# Fitting a nanobody to a FimD/PapC C-terminal domain

The target is a bacterial protein containing a FimD/PapC C-terminal domain, and the sequence used here may cover only that domain.

Target sequence: TVDMKNLVGRTIILIVRDVSGEFLPIGAQIIDDKNTSQSIIGQGGMAFVRGWDPEQQHLYVEWDKNKCLIKTNSAKQYAQDMPAGKIVQMEVSCIPQ

Starting nanobody (VHH): QVQLQESGGGLVQPGGSLRLSCAASGSISRIYDMGWYRQAPGKQREQVATIIDDDYLYYADSVKGRFTISRDNAKNTVYLQMNSLKPEDTAVYYCNARSVGYYGVPQESWGQGTQVTVSS

The predicted pose of the binder on its target:
């Protein structure tokens, strides 16, 4: 029996900017601590991420020879404010590594 | 709502220093970014320095090494120490805050601006 871990849970829409306020490049990869691809940056810095728990997992953005860490301090506040079942949308900054 | 009040602008000679202050009031616990922008006549508003997510400091290349952003959490105030001022630093400086609004929608707040003029 296959246990499907793709839970019916919160989908997070991230709007990802660099520290200068510019959207990250289209096609940049969002990867986790284990270097596994989780999502891709689209137009307007937008990426769809599922099942992300900022307290347990770091997310990075990678493109060309660049890598940055998605800041998580505000992510808890967004989650606390959203009604159950709603898609969470948040604007985050990515700090150069 | 977040309200921002700037102070500290003025006229200064090249090479001089000024310290800008921005006091925040209202829903300040929801602020996650706070910083300074500037706009010279006929130019677009540009980011100068920002405290990102309470701990990362960003500076525009044009001000690195000359400007220092800092915060006094007890007074809910952000400062911009501007040293080695140049005529090209002449602009209206605006305080800016980004905060978490209703349903997580980002909110942006601006101060009224304070004039900095660097001239002989």
């Amino acid at each position: 029996t296959v246990d499907m871990k793709n839970l019916v849970g919160r989908t997070i829409i991230l709007i990802v900017r660099d520290v200068s306020g510019e959207f990250l490049p289209i096609g940049a990869q969002i990867i986790d601590d284990k270097n596994t691809s989780q999502s891709i940056i689209g137009q307007g810095g937008m990426a769809f991420v599922r099942g992300w728990d900022p307290e347990q997992q770091h997310l990075y953005v990678e493109w060309d020879k660049n890598k940055c860490l998605i800041k998580t301090n505000s992510a808890k506040q967004y989650a606390q404010d959203m009604p159950a079942g709603k898609i969470v949308q948040m604007e985050v900054s990515c700090i150069p590594q | 709502q977040v309200q921002l009040q700037e102070s500290g602008g003025g006229l200064v000679q090249p090479g001089g220093s000024l310290r800008l202050s921005c006091a925040a009031s209202g829903s300040i616990s929801r602020i996650y970014d706070m910083g300074w922008y500037r706009q010279a006549p006929g130019k677009q508003r540009e980011q100068v320095a920002t405290i990102i997510d309470d701990d990362y400091l960003y500076y525009a290349d044009s001000v690195k090494g000359r400007f220092t952003i800092s915060r006094d959490n007890a007074k809910n105030t952000v400062y911009l120490q501007m040293n080695s001022l140049k005529p090209e630093d002449t602009a209206v400086y605006y305080c800016n805050a980004r905060s978490v609004g209703y349903y997580g929608v980002p909110q942006e707040s601006w101060g009224q601006g304070t004039q900095v003029t660097v001239s002989s």

The site on the target takes in strand residues from Q89 to P96, a loop from K71 to S74, a helix bearing Q77, Y78 and D81, and another loop around V19. Residues are numbered sequentially along each chain, without an antibody numbering scheme. All structures and outcomes here come from computed models of the complex, not from measurements. Each round edits the binder, beginning from the best design so far.

## The three CDR loops

In round 1, binder Y32 rests on target S74, binder D55 forms a salt bridge with target K71, and binder V100 lies against target Y78. What follows from Y32→W, D55→E and V100→E?

The predicted effect is strongly negative, and the starting design stays. The variant cannot be placed reliably on the target. Putting a charge where valine met an aromatic ring may be costly, but any of the edits could be responsible.

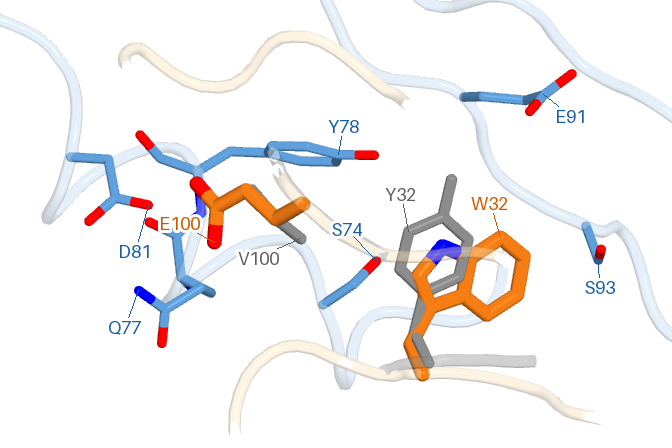
Y32→W and V100→E are overlaid on the earlier pose near target S74, Y78 and E91, with old side chains in gray, new ones in orange and target residues in blue. Here and below, any dashes link polar atoms that lie close in one sampled model; some don't hold up in repeat predictions, and the text doesn't count them.

In CDR3, Y103 leans on target M82 and P106 on target E91. How does round 2 fare with Y103→I and P106→V?

It scores below the starting design and is dropped. No dependable pose emerges. Proline restricts the backbone, so valine might loosen the loop, though the edit at 103 could matter as much.

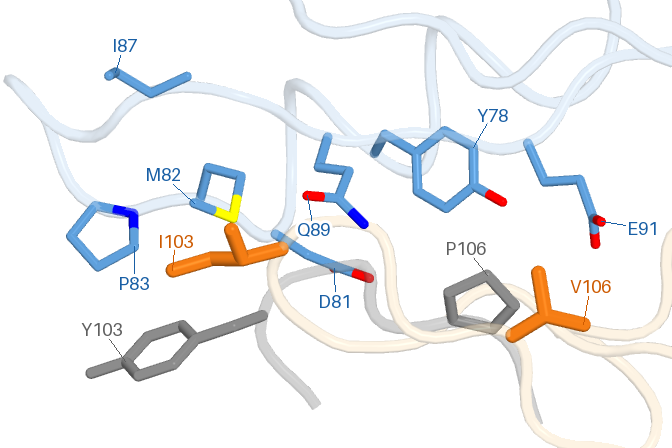
Y103→I and P106→V are overlaid on the earlier pose near target M82, Q89 and E91.

Round 3 combines D53→G, V100→F and G104→N. Binder D53 touches target K71 and hydrogen-bonds with target N73 and S74, V100 meets target Y78, and G104 grazes target Y78, M82 and Q89. Which way does the prediction move?

This variant is a much poorer predicted binder and is set aside. Its placement is uncertain. Glycine cannot supply aspartate's side-chain hydrogen bonds, and the larger CDR3 residues may crowd the target helix.

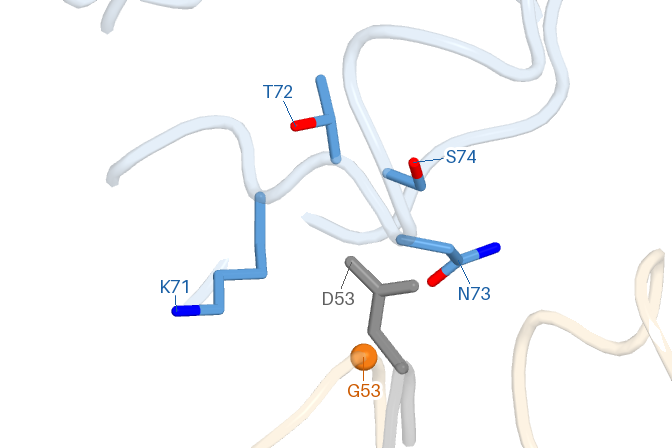
D53→G is shown beside target K71, N73 and S74.

Binder Y32 contacts target S74, while binder Y58 covers target V19 and S20. What do Y32→L and Y58→E do in round 4?

They are expected to reduce affinity sharply, so neither is kept. There is no trustworthy structure to inspect, but a carboxylate seems a poor substitute for a ring beside the nonpolar target V19.

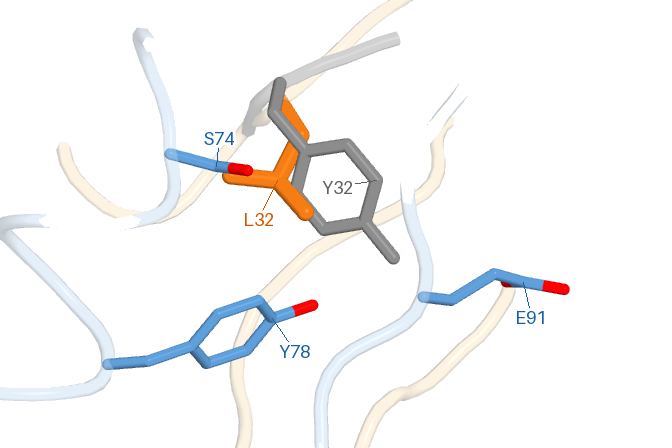
Y32→L is overlaid on the earlier pose near target S74, Y78 and E91.

Round 5 makes I52→S, Y56→V and G104→T. Binder I52 and Y56 both touch target V19, Y56 also reaches target I95, and G104 only skims the surface. What is the result?

The design scores far below the start and is discarded. It has no convincing pose. Shrinking both CDR2 side chains plausibly weakens a hydrophobic patch, although the threonine may also contribute.

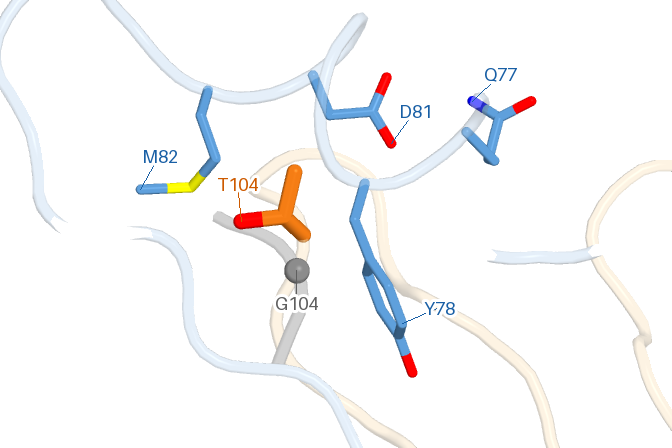
G104→T is overlaid on the earlier pose near target Y78, D81 and M82.

What if round 6 applies I52→V, beside target V19, and D53→S, where the aspartate bonds to target N73 and S74?

The pair is predicted to destabilize the complex greatly, leaving the start in place. The binding geometry is unresolved. Both replacements are shorter and may fail to reach their former partners.

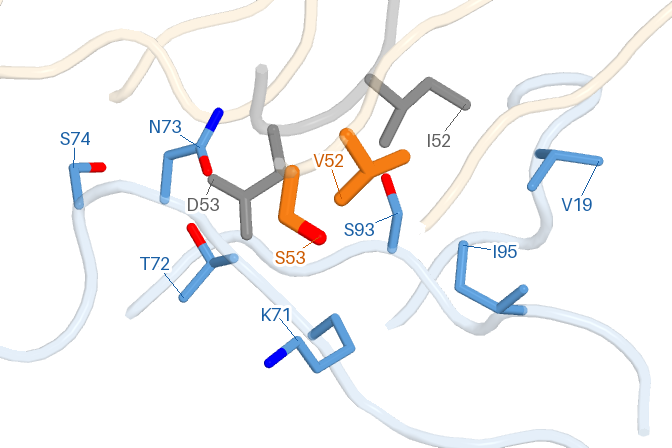
D53→S and I52→V are shown with target V19, K71, N73 and S74.

Round 7 brings S29→N, Y32→K and D53→E. Binder S29 has no steady partner, Y32 sits on target S74, and D53 holds the target loop from K71 to S74. How does this combination compare?

It is a far better predicted binder and becomes the best design so far. Binder N29 brushes target Q77, and K32 keeps the contact with target S74 while adding a hydrogen bond to target S93. E53 retains most of its hold on the loop and now bonds to the side chain of target S74. Long, flexible polar residues may reach these partners more easily, but no single edit can be credited.

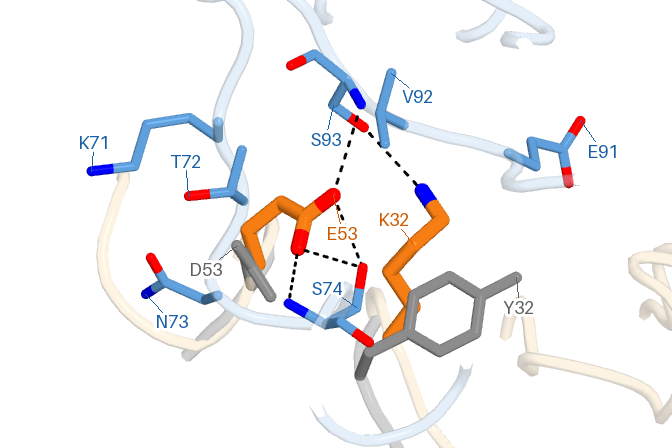
D53→E and Y32→K are shown with target N73, S74 and S93.

## CDR3 and the aromatic residues of CDR2

Binder Y103 lies against target M82, and V105 makes no lasting contact. What comes of Y103→G and V105→L in round 8?

The predicted effect is positive, and both edits are carried forward. Each new residue only grazes target Q89, so the contacts do not explain the gain. Glycine may let the loop settle more comfortably along the strand.

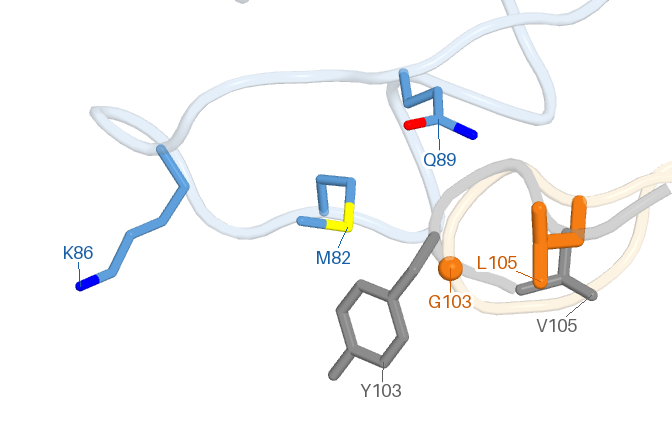
Y103→G and V105→L are shown with target M82, K86 and Q89.

Round 9 tries Y56→F and V100→Q. The binder's tyrosine touches target V19 and I95, and its valine now touches target Q77 and Y78. Where does the variant land?

It scores far below the round 8 design, which stays. F56 keeps target I95 but loses V19. Q100 still meets target Y78 and hydrogen-bonds to target S74 and the E91 backbone, while binder R98 loses a salt bridge to target E91. The new hydrogen bonds apparently do not repay the lost packing and charge pairing.

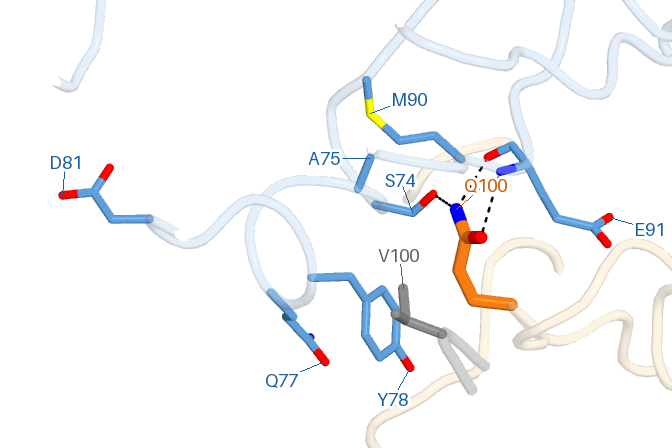
V100→Q is shown with target S74, Q77, Y78 and E91.

Binder D33 lightly contacts target S93, and Y58 rests on target V19. What happens with D33→R and Y58→F in round 10?

Together they are expected to reduce affinity greatly, and they are dropped. R33 hydrogen-bonds to target S93 and the backbone of target D18 and V19, and F58 stays on V19. However, binder K32 leaves target S74, and D55 loses a hydrogen bond to target N73. The arginine may disturb neighboring contacts, or the missing tyrosine hydroxyl may matter.

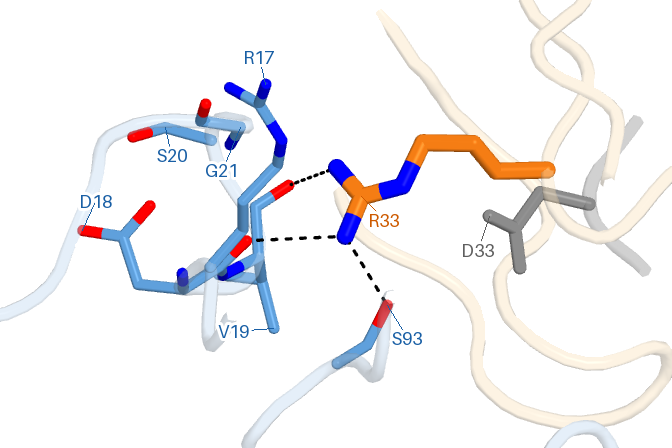
D33→R is shown with target R17, D18, V19 and S93.

Round 11 introduces Y58→M, R98→E and G104→N. Binder Y58 touches target V19, R98 pairs with target E91 while lying near target R17, and G104 skims target Y78, Q89 and E91. What is the net effect?

The predicted effect is strongly negative, so the round 8 design stands. The model offers no reliable pose. Reversing the charge at 98 could relieve repulsion from target R17 only to create it with target E91, though the other edits cloud that inference.

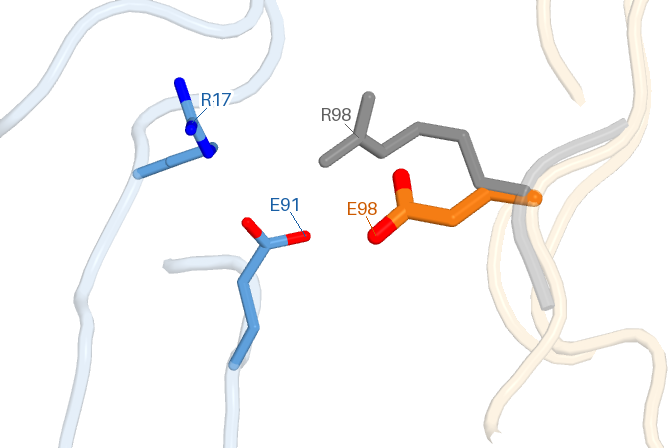
R98→E is overlaid on the earlier pose near target R17 and E91.

## The target's K71 loop and E91 strand

Binder E53 contacts target K71, N73 and S74, and P106 sits against target E91. How does round 12 fare with E53→Y and P106→N?

The edits are predicted to stabilize the complex, and this becomes the best design so far. Y53 lies across target K71, T72, N73, S93 and I95, hydrogen-bonding to the backbone of K71 and S93. N106 bonds to target E91 through its backbone, plausibly using the amide hydrogen that proline lacks. Binder K32 moves from target S74 to hydrogen-bond with target Y78 and the E91 backbone. The gain may come from holding loop and strand at once.

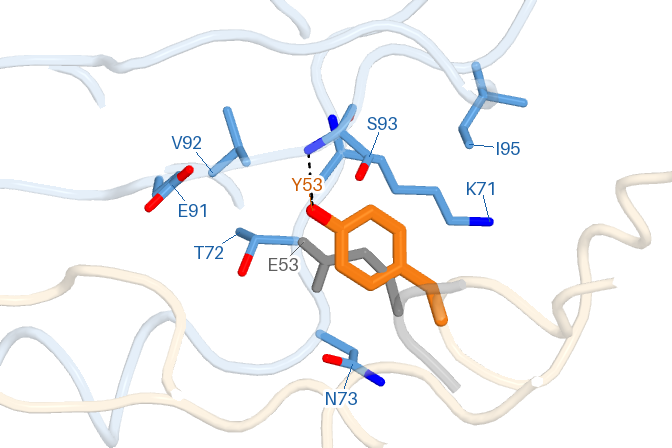
E53→Y is shown with target K71, T72, N73, S93 and I95.

With binder Y53 spanning that loop and strand and N106 bonded to target E91, what do Y53→G and N106→P do in round 13?

They give a much poorer predicted binder, which is not kept. G53 scarcely reaches target K71 and N73, and P106 touches target E91 without the hydrogen bond. Backbone bonds from binder G103 to target Q89 and from G104 to target E91 also disappear, suggesting that the damage spreads along CDR3.

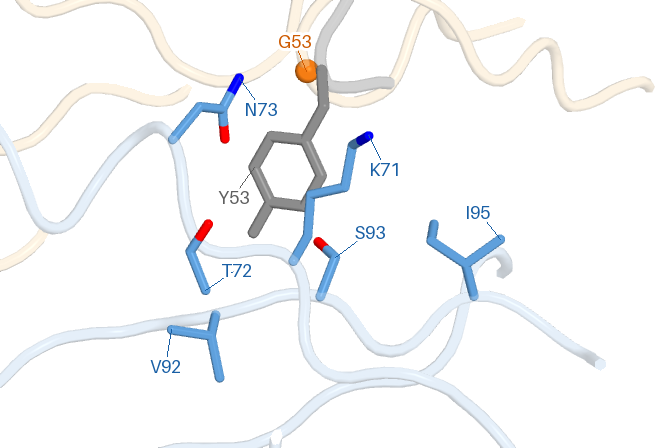
Y53→G is shown with target K71, N73, S93 and I95.

Round 14 pairs N29→S, at a faint contact with target Q77, with N106→P, at the backbone bond to target E91. What happens when Y53 is left in place?

The variant scores far below the round 12 design, and both asparagines stay. S29 has no steady partner, P106 loses the backbone bond, and binder K32 trades its bonds to target Y78 and E91 for one to target S93. Proline's return is common to both of these setbacks and is a likely cause, although it is never tested alone.

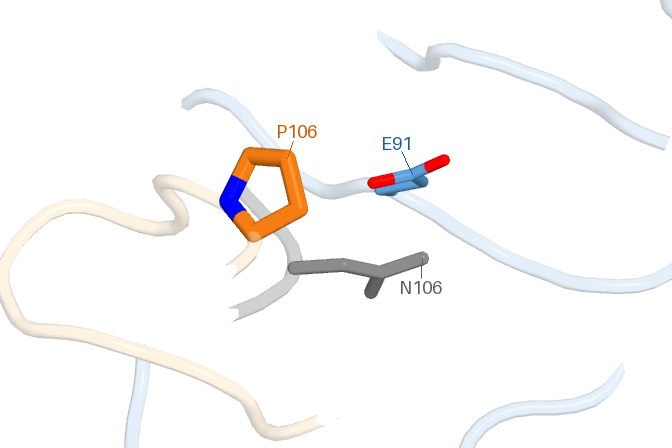
N106→P is shown beside target E91.

## CDR1 and the target helix

Binder K32 hydrogen-bonds to target Y78 and E91, while the backbones of G103 and G104 bond to target Q89 and E91, respectively. What follows from K32→L, G103→S and G104→H in round 15?

These edits are expected to reduce affinity substantially and are discarded. No credible pose is found. Leucine cannot replace lysine's hydrogen bonds, and side chains at the glycines may hinder a close approach to the strand.

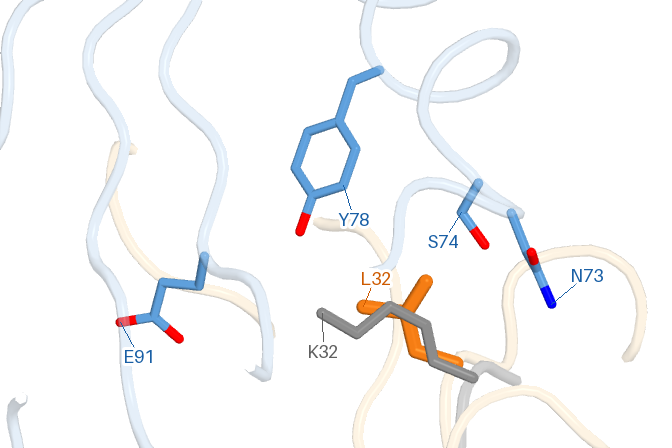
K32→L is shown with target S74, Y78 and E91.

Round 16 makes K32→H, at the link to target Y78 and E91, and Y58→W, over target V19 and S20. How do these rings fare?

The predicted effect is heavily negative, and neither is retained. The variant's position is too uncertain to show why. Histidine has less reach than lysine and is usually uncharged, while tryptophan may be too bulky here.

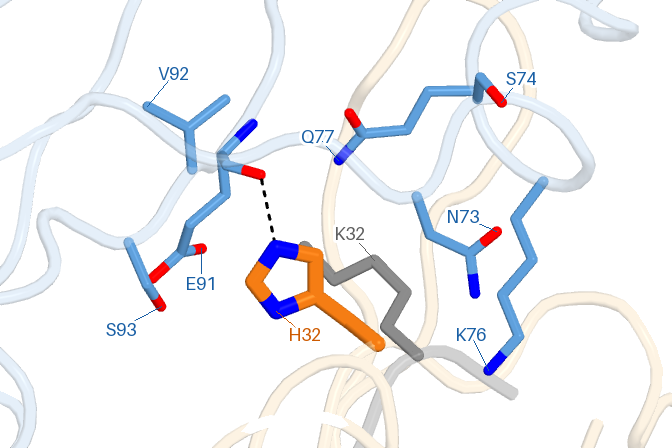
K32→H is shown with target S74, Q77, E91 and S93.

Binder R30 touches target Q77 and forms a salt bridge with target D81, V100 lies on target Q77 and Y78, and G103 bonds to target Q89. What do R30→S, V100→S and G103→Q bring in round 17?

They are predicted to destabilize the complex severely, so the round 12 design remains. The pose shifts, S30 has no steady contact, and S100 and Q103 merely graze target E91 and Q89, respectively. Binder K32 also loses target Y78. The likely problem is that the binder has let go of the helix.

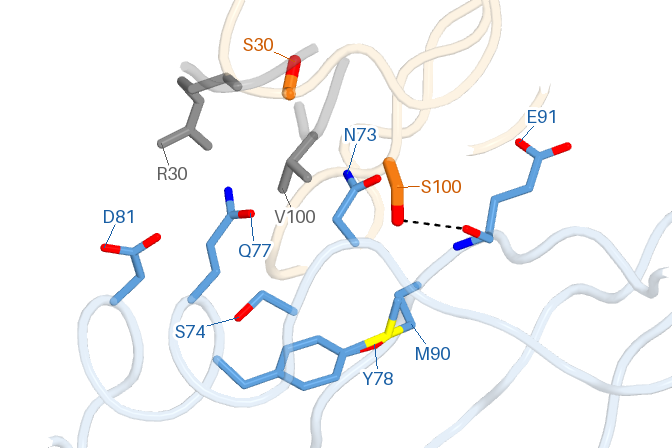
V100→S and R30→S are shown with target Q77, Y78, D81 and E91.

In round 18, binder R30 engages target Q77 and D81, and Y56 covers target V19, I95 and P96. What results from R30→P and Y56→W?

This is a far poorer predicted binder, and it is set aside. It yields no dependable pose. Proline cannot form the salt bridge and may distort CDR1, and the larger ring may not fit.

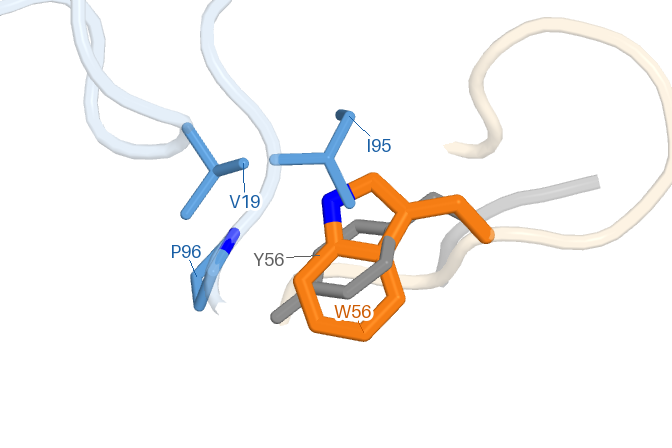
Y56→W is overlaid on the earlier pose near target V19, I95 and P96.

## The whole interface

The best design overall comes from round 12 and scores far above the start, with a confidently predicted interface. Relative to the start, it carries S29→N, Y32→K, D53→Y, Y103→G, V105→L and P106→N.

Final nanobody: QVQLQESGGGLVQPGGSLRLSCAASGSINRIKDMGWYRQAPGKQREQVATIIYDDYLYYADSVKGRFTISRDNAKNTVYLQMNSLKPEDTAVYYCNARSVGYGGLNQESWGQGTQVTVSS

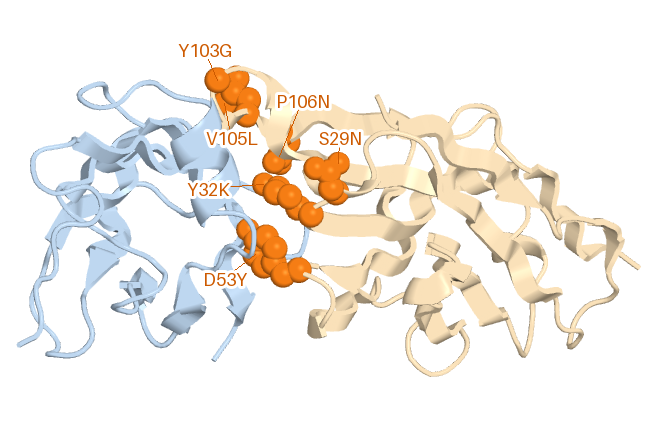
The final complex is shown with the target in pale blue, the binder in pale orange and the side chains that differ from the start as orange spheres.

Because edits always come in groups, preferences at single positions are inferences. At the target helix, the predictions favor a positive binder residue at 30 for target D81, a compact nonpolar one at 100 for target Q77 and Y78, and a long hydrogen-bond donor at 32 to link target Y78 and E91. In CDR2, they favor tyrosine at 53 to span loop and strand, aspartate at 55 for target K71, and I52, Y56 and Y58 around target V19. In CDR3, they favor a backbone free to bond with target Q89 and E91, with glycines at 103 and 104 and asparagine at 106.

They disfavor designs that shrink binder position 52 or 53, add side chains at 104, reverse the charge at 98, remove R30 or K32, or restore proline at 106. Extra hydrogen bonds bring no predicted benefit in the variants that gain them at 33 or 100 while giving up established contacts.